# Nanobody variants against a bacterial nucleotidyltransferase domain-containing protein

The target is a nucleotidyltransferase domain-containing protein from Bacteria, possibly one domain of it, and the binder is a nanobody. Both chains are numbered sequentially as shown.

Target sequence: MVTKQQIKQLTMKIVRDFNPVRVILFGSYGYGEPDENSDVDLLVVLPSVENRIRKSSEIHRSVFSGFPLDVIVYSEQSLNERLKKEDFFLREIIQKGQLLYETPDA

Starting nanobody, the first working design: QVQLVESGGGLVQAGDSLRLSCAASGRTFSLYRMGWFRQAPGKERERVASITSLEIRIDYADSVKGRFTISRDNAKRTLYLQMNTLKPEDTAVYYCAAIDNLKRTYWGQGTQVTVSS

Predicted structure:
Amino acid sequence: MVTKQQIKQLTMKIVRDFNPVRVILFGSYGYGEPDENSDVDLLVVLPSVENRIRKSSEIHRSVFSGFPLDVIVYSEQSLNERLKKEDFFLREIIQKGQLLYETPDA
Amino acid sequence: QVQLVESGGGLVQAGDSLRLSCAASGRTFSLYRMGWFRQAPGKERERVASITSLEIRIDYADSVKGRFTISRDNAKRTLYLQMNTLKPEDTAVYYCAAIDNLKRTYWGQGTQVTVSS
Repeated sequence: MVTKQQIKQLTMKIVRDFNPVRVILFGSYGYGEPDENSDVDLLVVLPSVENRIRKSSEIHRSVFSGFPLDVIVYSEQSLNERLKKEDFFLREIIQKGQLLYETPDA
Repeated sequence: QVQLVESGGGLVQAGDSLRLSCAASGRTFSLYRMGWFRQAPGKERERVASITSLEIRIDYADSVKGRFTISRDNAKRTLYLQMNTLKPEDTAVYYCAAIDNLKRTYWGQGTQVTVSS
């Protein structure tokens, strides 16, 4: 089982290296009952993203988590657009996910 | 959907310490970014401190840095504010706030802190 400290350390590395707007924990670790087979599921929101899949792969390689990890990436604009269109998957993440990090107002 | 109840306010002397607590009920406490705000008579409500679920991001107003410490206990659904070296200008009603991922803010009813010189 992945611990809260491991998730914290992973998130701090993502914040340091990628400067996200927000990081949200979802899935069983975020709002369910995780087991030994569960992924850590993170939504990483960036200021801008040209290619979400490539950026997700880049983050995944950078962190070397040592445990099952699923990272999905959106820009703030694209996340807002998908939420306006009532994307059920993203809406659930936003409604139930744990906010691990958010940038200050600057 | 979340209900917040502050406690721990009171009348103290300058230089004293005071610990505020905020009990949360309702939906899952851990999903919220939590914060303490305060409002003095005739002034606008201002942020004092905020904290994310795993305490990765903690922010303080400049006026309280080094004197106040925010913390949370997600298992107990409780937010804390340890206030040390209190000053008369810290006198205000202190509010607990929960901010969801849609930026909606849920407020408690407030607790009065009065610091006499």

All structures and binding outcomes here are computed by models; none has been measured.

## S53I/I56L

S53I/I56L — predicted call: much worse. The working design stays as it is. Both positions are in CDR2. In the working design, S53 hydrogen-bonds to the target's Q98 and pairs backbone to backbone with L99, while I56 lies against the target's K8, T11, L100 and Y101. The model cannot place either new side chain reliably, so there are no new contacts to compare. One possible reason is that isoleucine at 53 gives up serine's polar group and adds bulk beside a polar glutamine. I56L is the milder swap on paper, but the pair does not show how much each contributes.

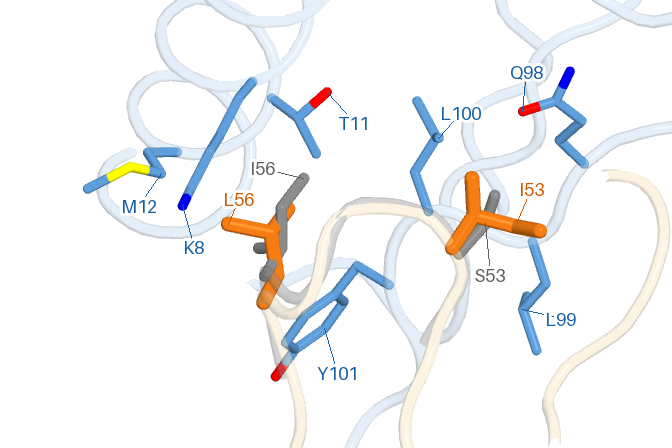
Close-up of S53I and I56L, with the old side chains in gray, the new ones in orange and the target's residues, including K8, T11, Q98, L99, L100 and Y101, in blue. Only one of the repeated predictions is pictured each time, with dashes for its possible hydrogen bonds; a bond that most other predictions lack is treated as absent in the text.

## S53G/R57T

For the S53G/R57T variant, predicted binding to the target probably persists about unchanged, so the working design is kept. Glycine at 53 has no side chain to reach the target's Q98, but its backbone pairing with L99 survives. At position 57, also in CDR2, arginine rests on the target's Y101 and P104; the shorter threonine makes only marginal contact with L100, Y101 and E102. N101 in CDR3 also loses its contact with the target's I24. Despite these losses the prediction hardly moves, which suggests that the contacts given up are worth little, or that one swap offsets the other.

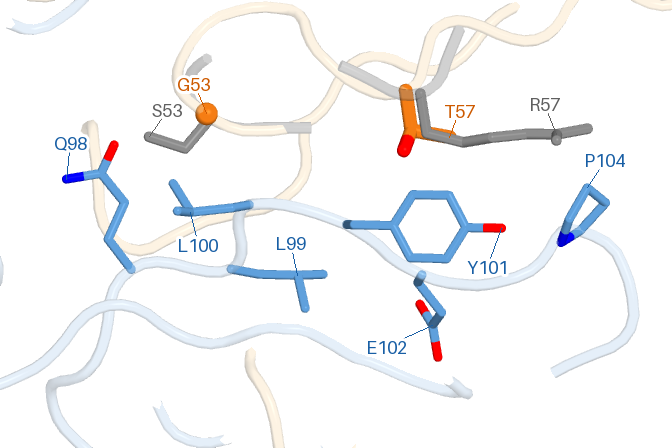
Close-up of S53G and R57T near the target's Q98, L99, L100, Y101, E102 and P104.

## N101F

Were the binder to take on N101F, the result would be a large loss of predicted binding. The swap is not carried forward. N101 sits in CDR3 and does several jobs at once: its backbone hydrogen-bonds to the target's R22, its side chain hydrogen-bonds to the backbone of I94 and G97, and it touches I24 and I94. The phenylalanine has no dependable modelled position. A likely reason for the loss is that a large aromatic ring cannot replace the hydrogen bonds of asparagine's amide.

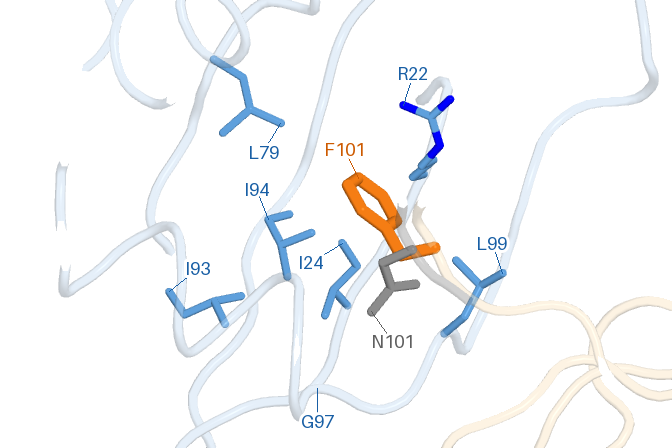
Close-up of N101F near the target's R22, I24, L79, I93, I94, G97 and L99.

## R33I/N101H

Within the binder, the R33I/N101H change sharply decreases its predicted affinity for the target, and the working design stands. R33, in CDR1, lies against the target's L99 and forms a salt bridge with E102. N101 holds the same hydrogen bonds to the target as before. Neither replacement settles into a trustworthy pose. Isoleucine is uncharged and cannot form a salt bridge with E102, which probably accounts for part of the drop. Histidine is polar but bulkier than asparagine, and its share of the loss cannot be separated out here.

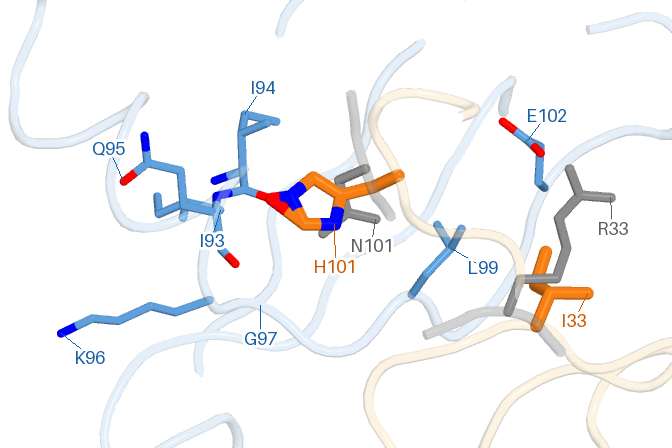
Close-up of R33I and N101H near the target's I93, I94, Q95, K96, G97, L99 and E102.

## T52W/L102I

What T52W/L102I does, basically, is reduce predicted binding, and by a wide margin. Neither swap is kept. In CDR2, T52 touches the target's L99 and L100, and its side chain hydrogen-bonds to the backbone of L100. In CDR3, L102 rests against the target's I94. The model is unsure where both new side chains go. Tryptophan is far larger than threonine and may not fit in the same space, whereas L102I is a close match in size and character. That makes T52W the natural suspect, though the pair does not prove it.

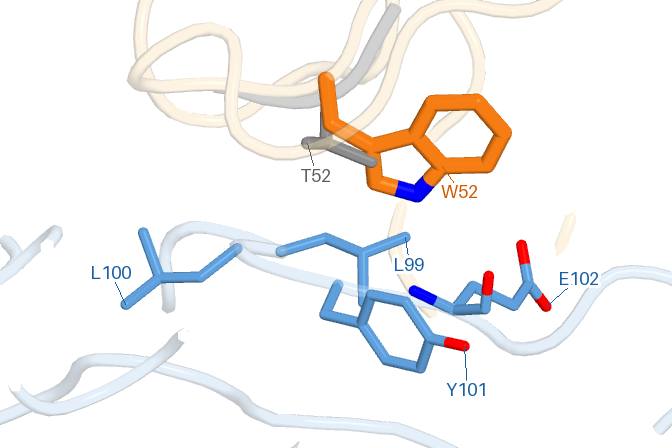
Close-up of T52W near the target's L99, L100, Y101 and E102.

## R57Q/K103R

The effect of R57Q/K103R on predicted binding is favorable, and this variant becomes the working design. In CDR2, R57 touched the target's Y101 and P104; Q57 keeps Y101 and adds a side-chain hydrogen bond to the backbone of E102. In CDR3, K103 formed a salt bridge with the target's E102; R103 bridges both E102 and E76, although it also sits near the like-charged R22. Elsewhere, E55 gains a salt bridge with the target's K4, while S30 loses its contact with Q98 and S53 its backbone pairing with L99. The added polar and charged contacts plausibly outweigh those losses, but credit cannot be split between the two swaps.

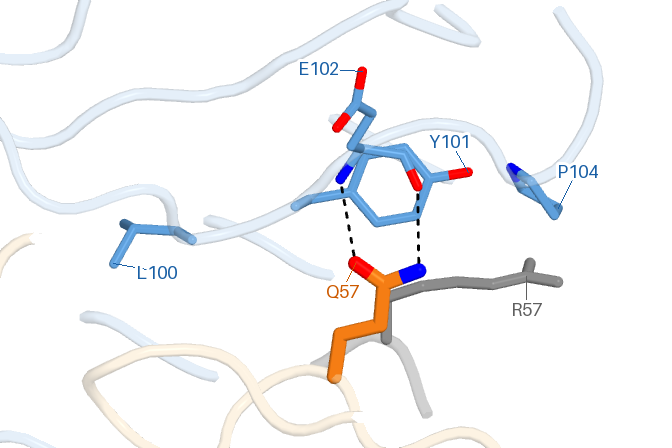
Close-up of R57Q near the target's L100, Y101, E102 and P104.

## N101T

N101T — predicted call: much worse. The working design is unchanged. N101 still hydrogen-bonds to the target's R22 through its backbone and to the backbone of I94 and G97 through its side chain, and it touches I94. Threonine, the only swap here, has no settled pose. It is polar, but it is smaller and lacks the amide, so it probably cannot keep both side-chain hydrogen bonds.

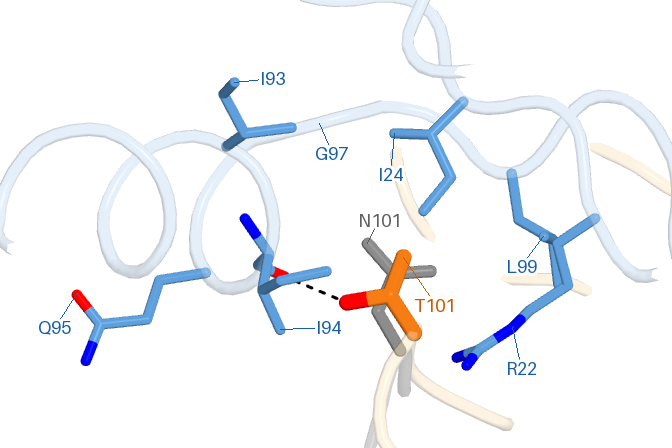
Close-up of N101T near the target's R22, I24, I93, I94, Q95, G97 and L99.

## R33Y

For the R33Y variant, predicted binding to the target probably deteriorates, and strongly. R33 stays. Tyrosine still touches the target's L99, but the salt bridge to E102 is gone. The backbone pairing between S53 and the target's L99 returns, while E55 loses its salt bridge with K4. The most direct reading is that tyrosine has no positive charge to offer E102, and that contact with L99 does not make up for it.

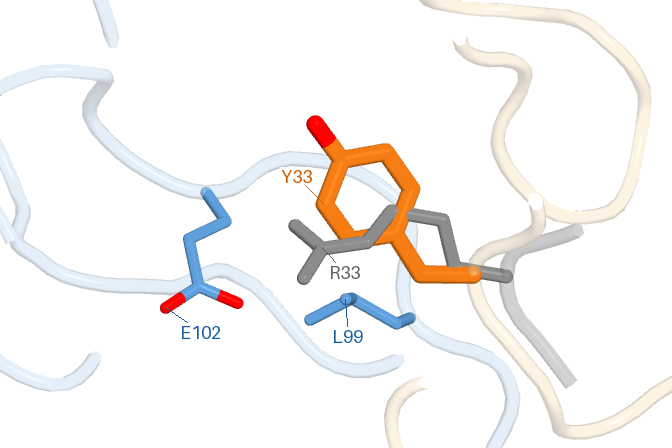
Close-up of R33Y near the target's L99 and E102.

## I56E/L102F

Were the binder to take on I56E/L102F, the result would be a large loss of predicted binding, so neither swap is adopted. I56 in CDR2 rests on the target's K8, T11 and L100, and L102 in CDR3 on I94. Neither new side chain is placed with confidence. Glutamate could in principle attract K8, but it puts a charge where the greasy isoleucine met L100, which may be the larger cost. The effect of L102F alone remains unknown.

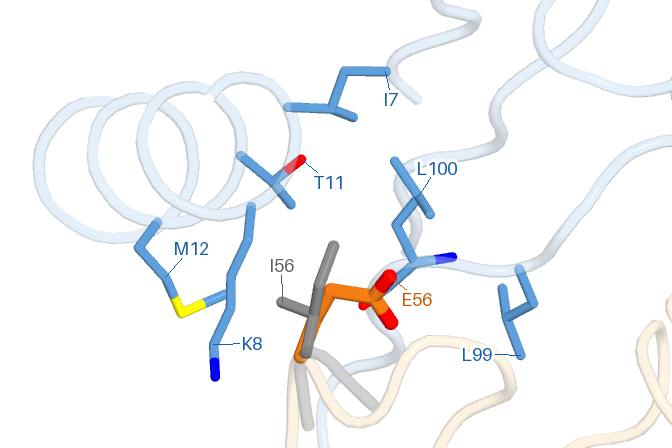
Close-up of I56E near the target's I7, K8, T11, M12, L99 and L100.

## R33K

Within the binder, the R33K change decreases its predicted affinity for the target, and R33 remains in the working design. Lysine keeps the positive charge, the contact with the target's L99 and the salt bridge with E102. S53 regains its backbone pairing with L99, but the backbone hydrogen bond from N101 to the target's R22 disappears. That loss may contribute, but the contacts at position 33 itself do not explain the result.

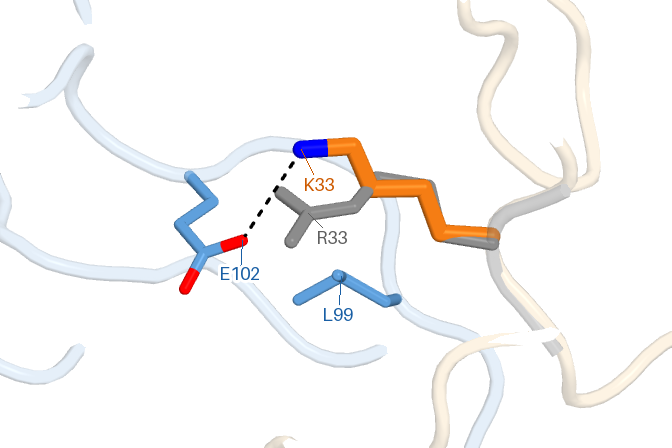
Close-up of R33K near the target's L99 and E102.

## I56V

What I56V does, basically, is boost predicted binding, and the variant becomes the working design. Valine touches the same target residues as isoleucine did: K8, T11 and L100. The differences lie around it. L31 now touches the target's K96, S53 pairs with the backbone of L99, and the backbone of E55 hydrogen-bonds to K8. Valine is slightly smaller and just as greasy, which may let the neighboring loop sit closer to the target.

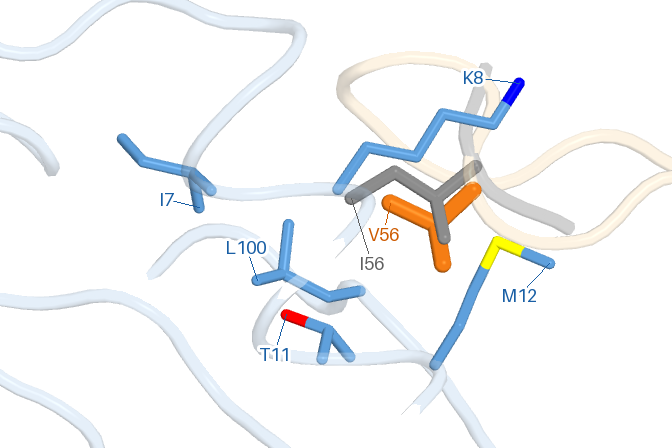
Close-up of I56V near the target's I7, K8, T11, M12 and L100.

## S30N/R103G

The effect of S30N/R103G on predicted binding is strongly detrimental, and both original residues stay. In CDR1, N30 still touches the target's Q98, as S30 did. In CDR3, R103 had salt bridges with the target's E76 and E102, and G103 makes no lasting contact at all. The backbone hydrogen bond from N101 to R22 is lost too. Glycine has no side chain, let alone a charged one, so R103G is the likelier source of the damage, though S30N is not tested alone.

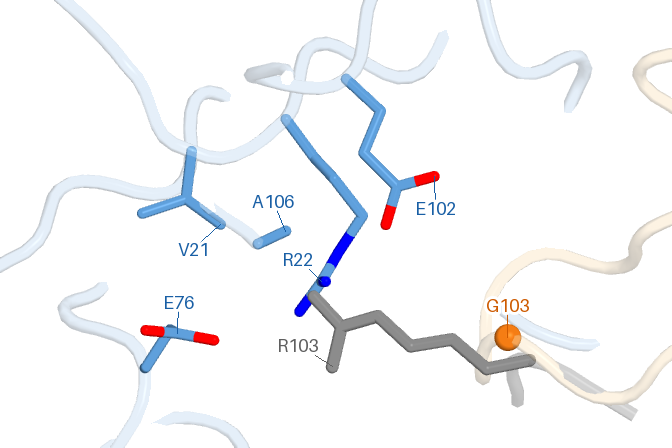
Close-up of R103G near the target's V21, R22, E76, E102 and A106.

## L31N/S53G

L31N/S53G — predicted call: better. This variant becomes the working design. In CDR1, L31 only touched the target's K96; N31 keeps that contact and adds a side-chain hydrogen bond to the backbone of Q95. In CDR2, G53 gives up serine's contacts with the target's Q98 but keeps the backbone pairing with L99. Nearby, L54 gains contact with the target's L25. Asparagine's polar amide suits an exposed stretch of target backbone, a plausible source of the gain, but the two swaps arrive together.

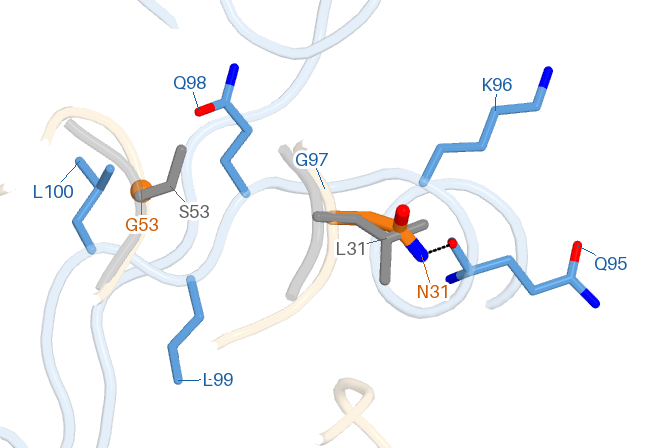
Close-up of L31N and S53G near the target's Q95, K96, G97, Q98, L99 and L100.

## N101F in the current working design

For the N101F variant, predicted binding to the target probably deteriorates by a wide margin, and N101 is retained. This time phenylalanine can be placed: it touches the target's R22, L79, L83 and I94. In exchange, all of asparagine's hydrogen bonds to R22, I94 and G97 vanish. R103 gains contact with the target's A106, but N31 loses K96, R33 loses L99 and L54 loses L25. Greasy contact from the ring apparently does not pay for the missing hydrogen bonds.

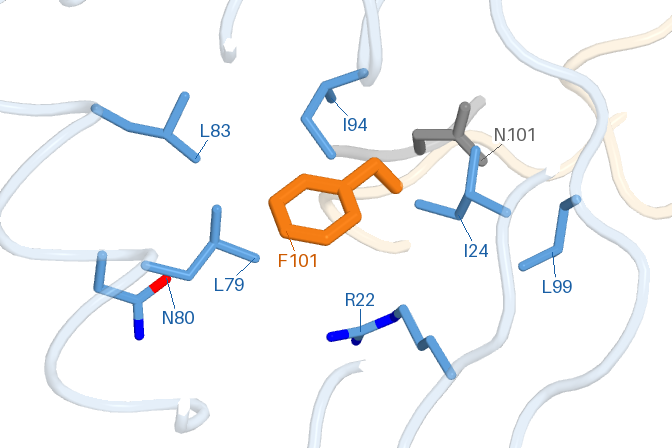
Close-up of N101F in the current working design, near the target's R22, I24, L79, N80, L83, I94 and L99.

## S30A/G53D

Were the binder to take on S30A/G53D, the result would be a large loss of predicted binding, so both positions are left alone. A30 still touches the target's Q98. D53 also touches Q98 and keeps the backbone pairing with L99. The only listed loss is the contact between L54 and the target's L25. That seems too little to account for so large a drop, and the contacts do not say which swap is responsible.

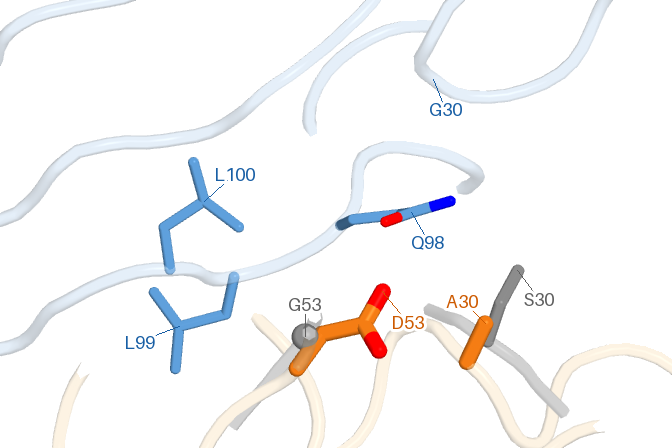
Close-up of S30A and G53D near the target's G30, Q98, L99 and L100.

## Q57N

Within the binder, the Q57N change decreases its predicted affinity for the target, and Q57 stays. Asparagine still touches the target's Y101 but loses the hydrogen bond to the backbone of E102, and T52 loses its contact with L99. Asparagine carries the same amide on a shorter side chain, so it probably falls short of E102.

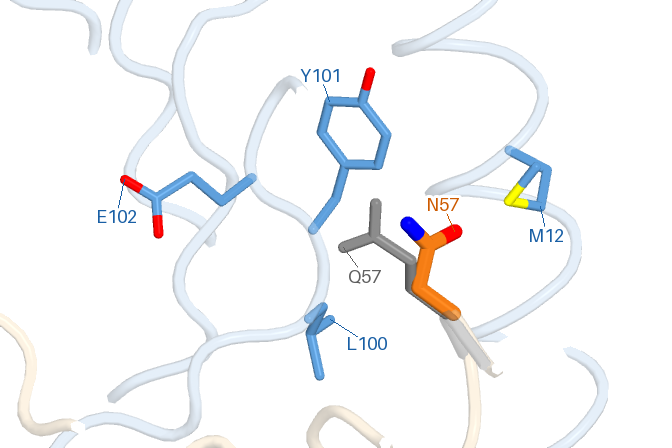
Close-up of Q57N near the target's M12, L100, Y101 and E102.

## The best design

The best design overall is the working design that came out of L31N/S53G. It carries L31N, S53G, I56V, R57Q and K103R, and it is predicted to bind far better than the starting nanobody, through an interface the model places with confidence.

Final nanobody: QVQLVESGGGLVQAGDSLRLSCAASGRTFSNYRMGWFRQAPGKERERVASITGLEVQIDYADSVKGRFTISRDNAKRTLYLQMNTLKPEDTAVYYCAAIDNLRRTYWGQGTQVTVSS

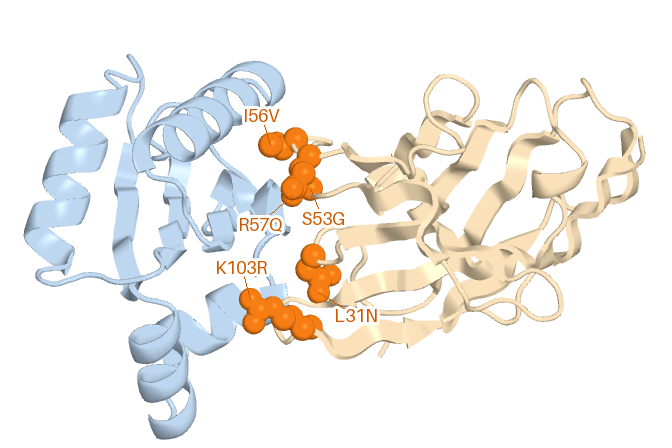
The whole final complex, with the target in pale blue, the binder in pale orange and the side chains that differ from the start as orange spheres.

## What this target wants from a binder

The predictions favor a binder that lines up with the target's 98–102 strand, reaches the backbone around Q95 to G97, and answers the acidic residues E76 and E102 with positive charge.

Position 101 is the least forgiving. It wants asparagine, whose side chain hydrogen-bonds to the backbone of I94 and G97; phenylalanine and threonine each do much worse alone, and histidine does so alongside R33I. Position 33 wants arginine specifically. Tyrosine, without the charge, costs a great deal, and even lysine, which keeps the charge, costs something. Position 103 also appears to want arginine, facing E76 and E102, though both its gain as arginine and its loss as glycine come from paired swaps.

In CDR2, position 56 favors a compact greasy side chain, with valine ahead of isoleucine; leucine and glutamate appear only in losing pairs. Position 57 favors glutamine, long enough to reach the backbone of E102, over the shorter asparagine. Position 53 tolerates glycine, which keeps the backbone pairing with L99, while isoleucine and aspartate there both sit in losing pairs. In CDR1, asparagine at 31 looks useful for reaching the backbone of Q95, again with shared credit.

The main things to avoid are trading N101's hydrogen bonds for greasy bulk and removing the positive charge at 33. Large side chains at 52 and changes at 30 or 102 also look risky, but those positions have been tested only in pairs, so single swaps there would teach the most.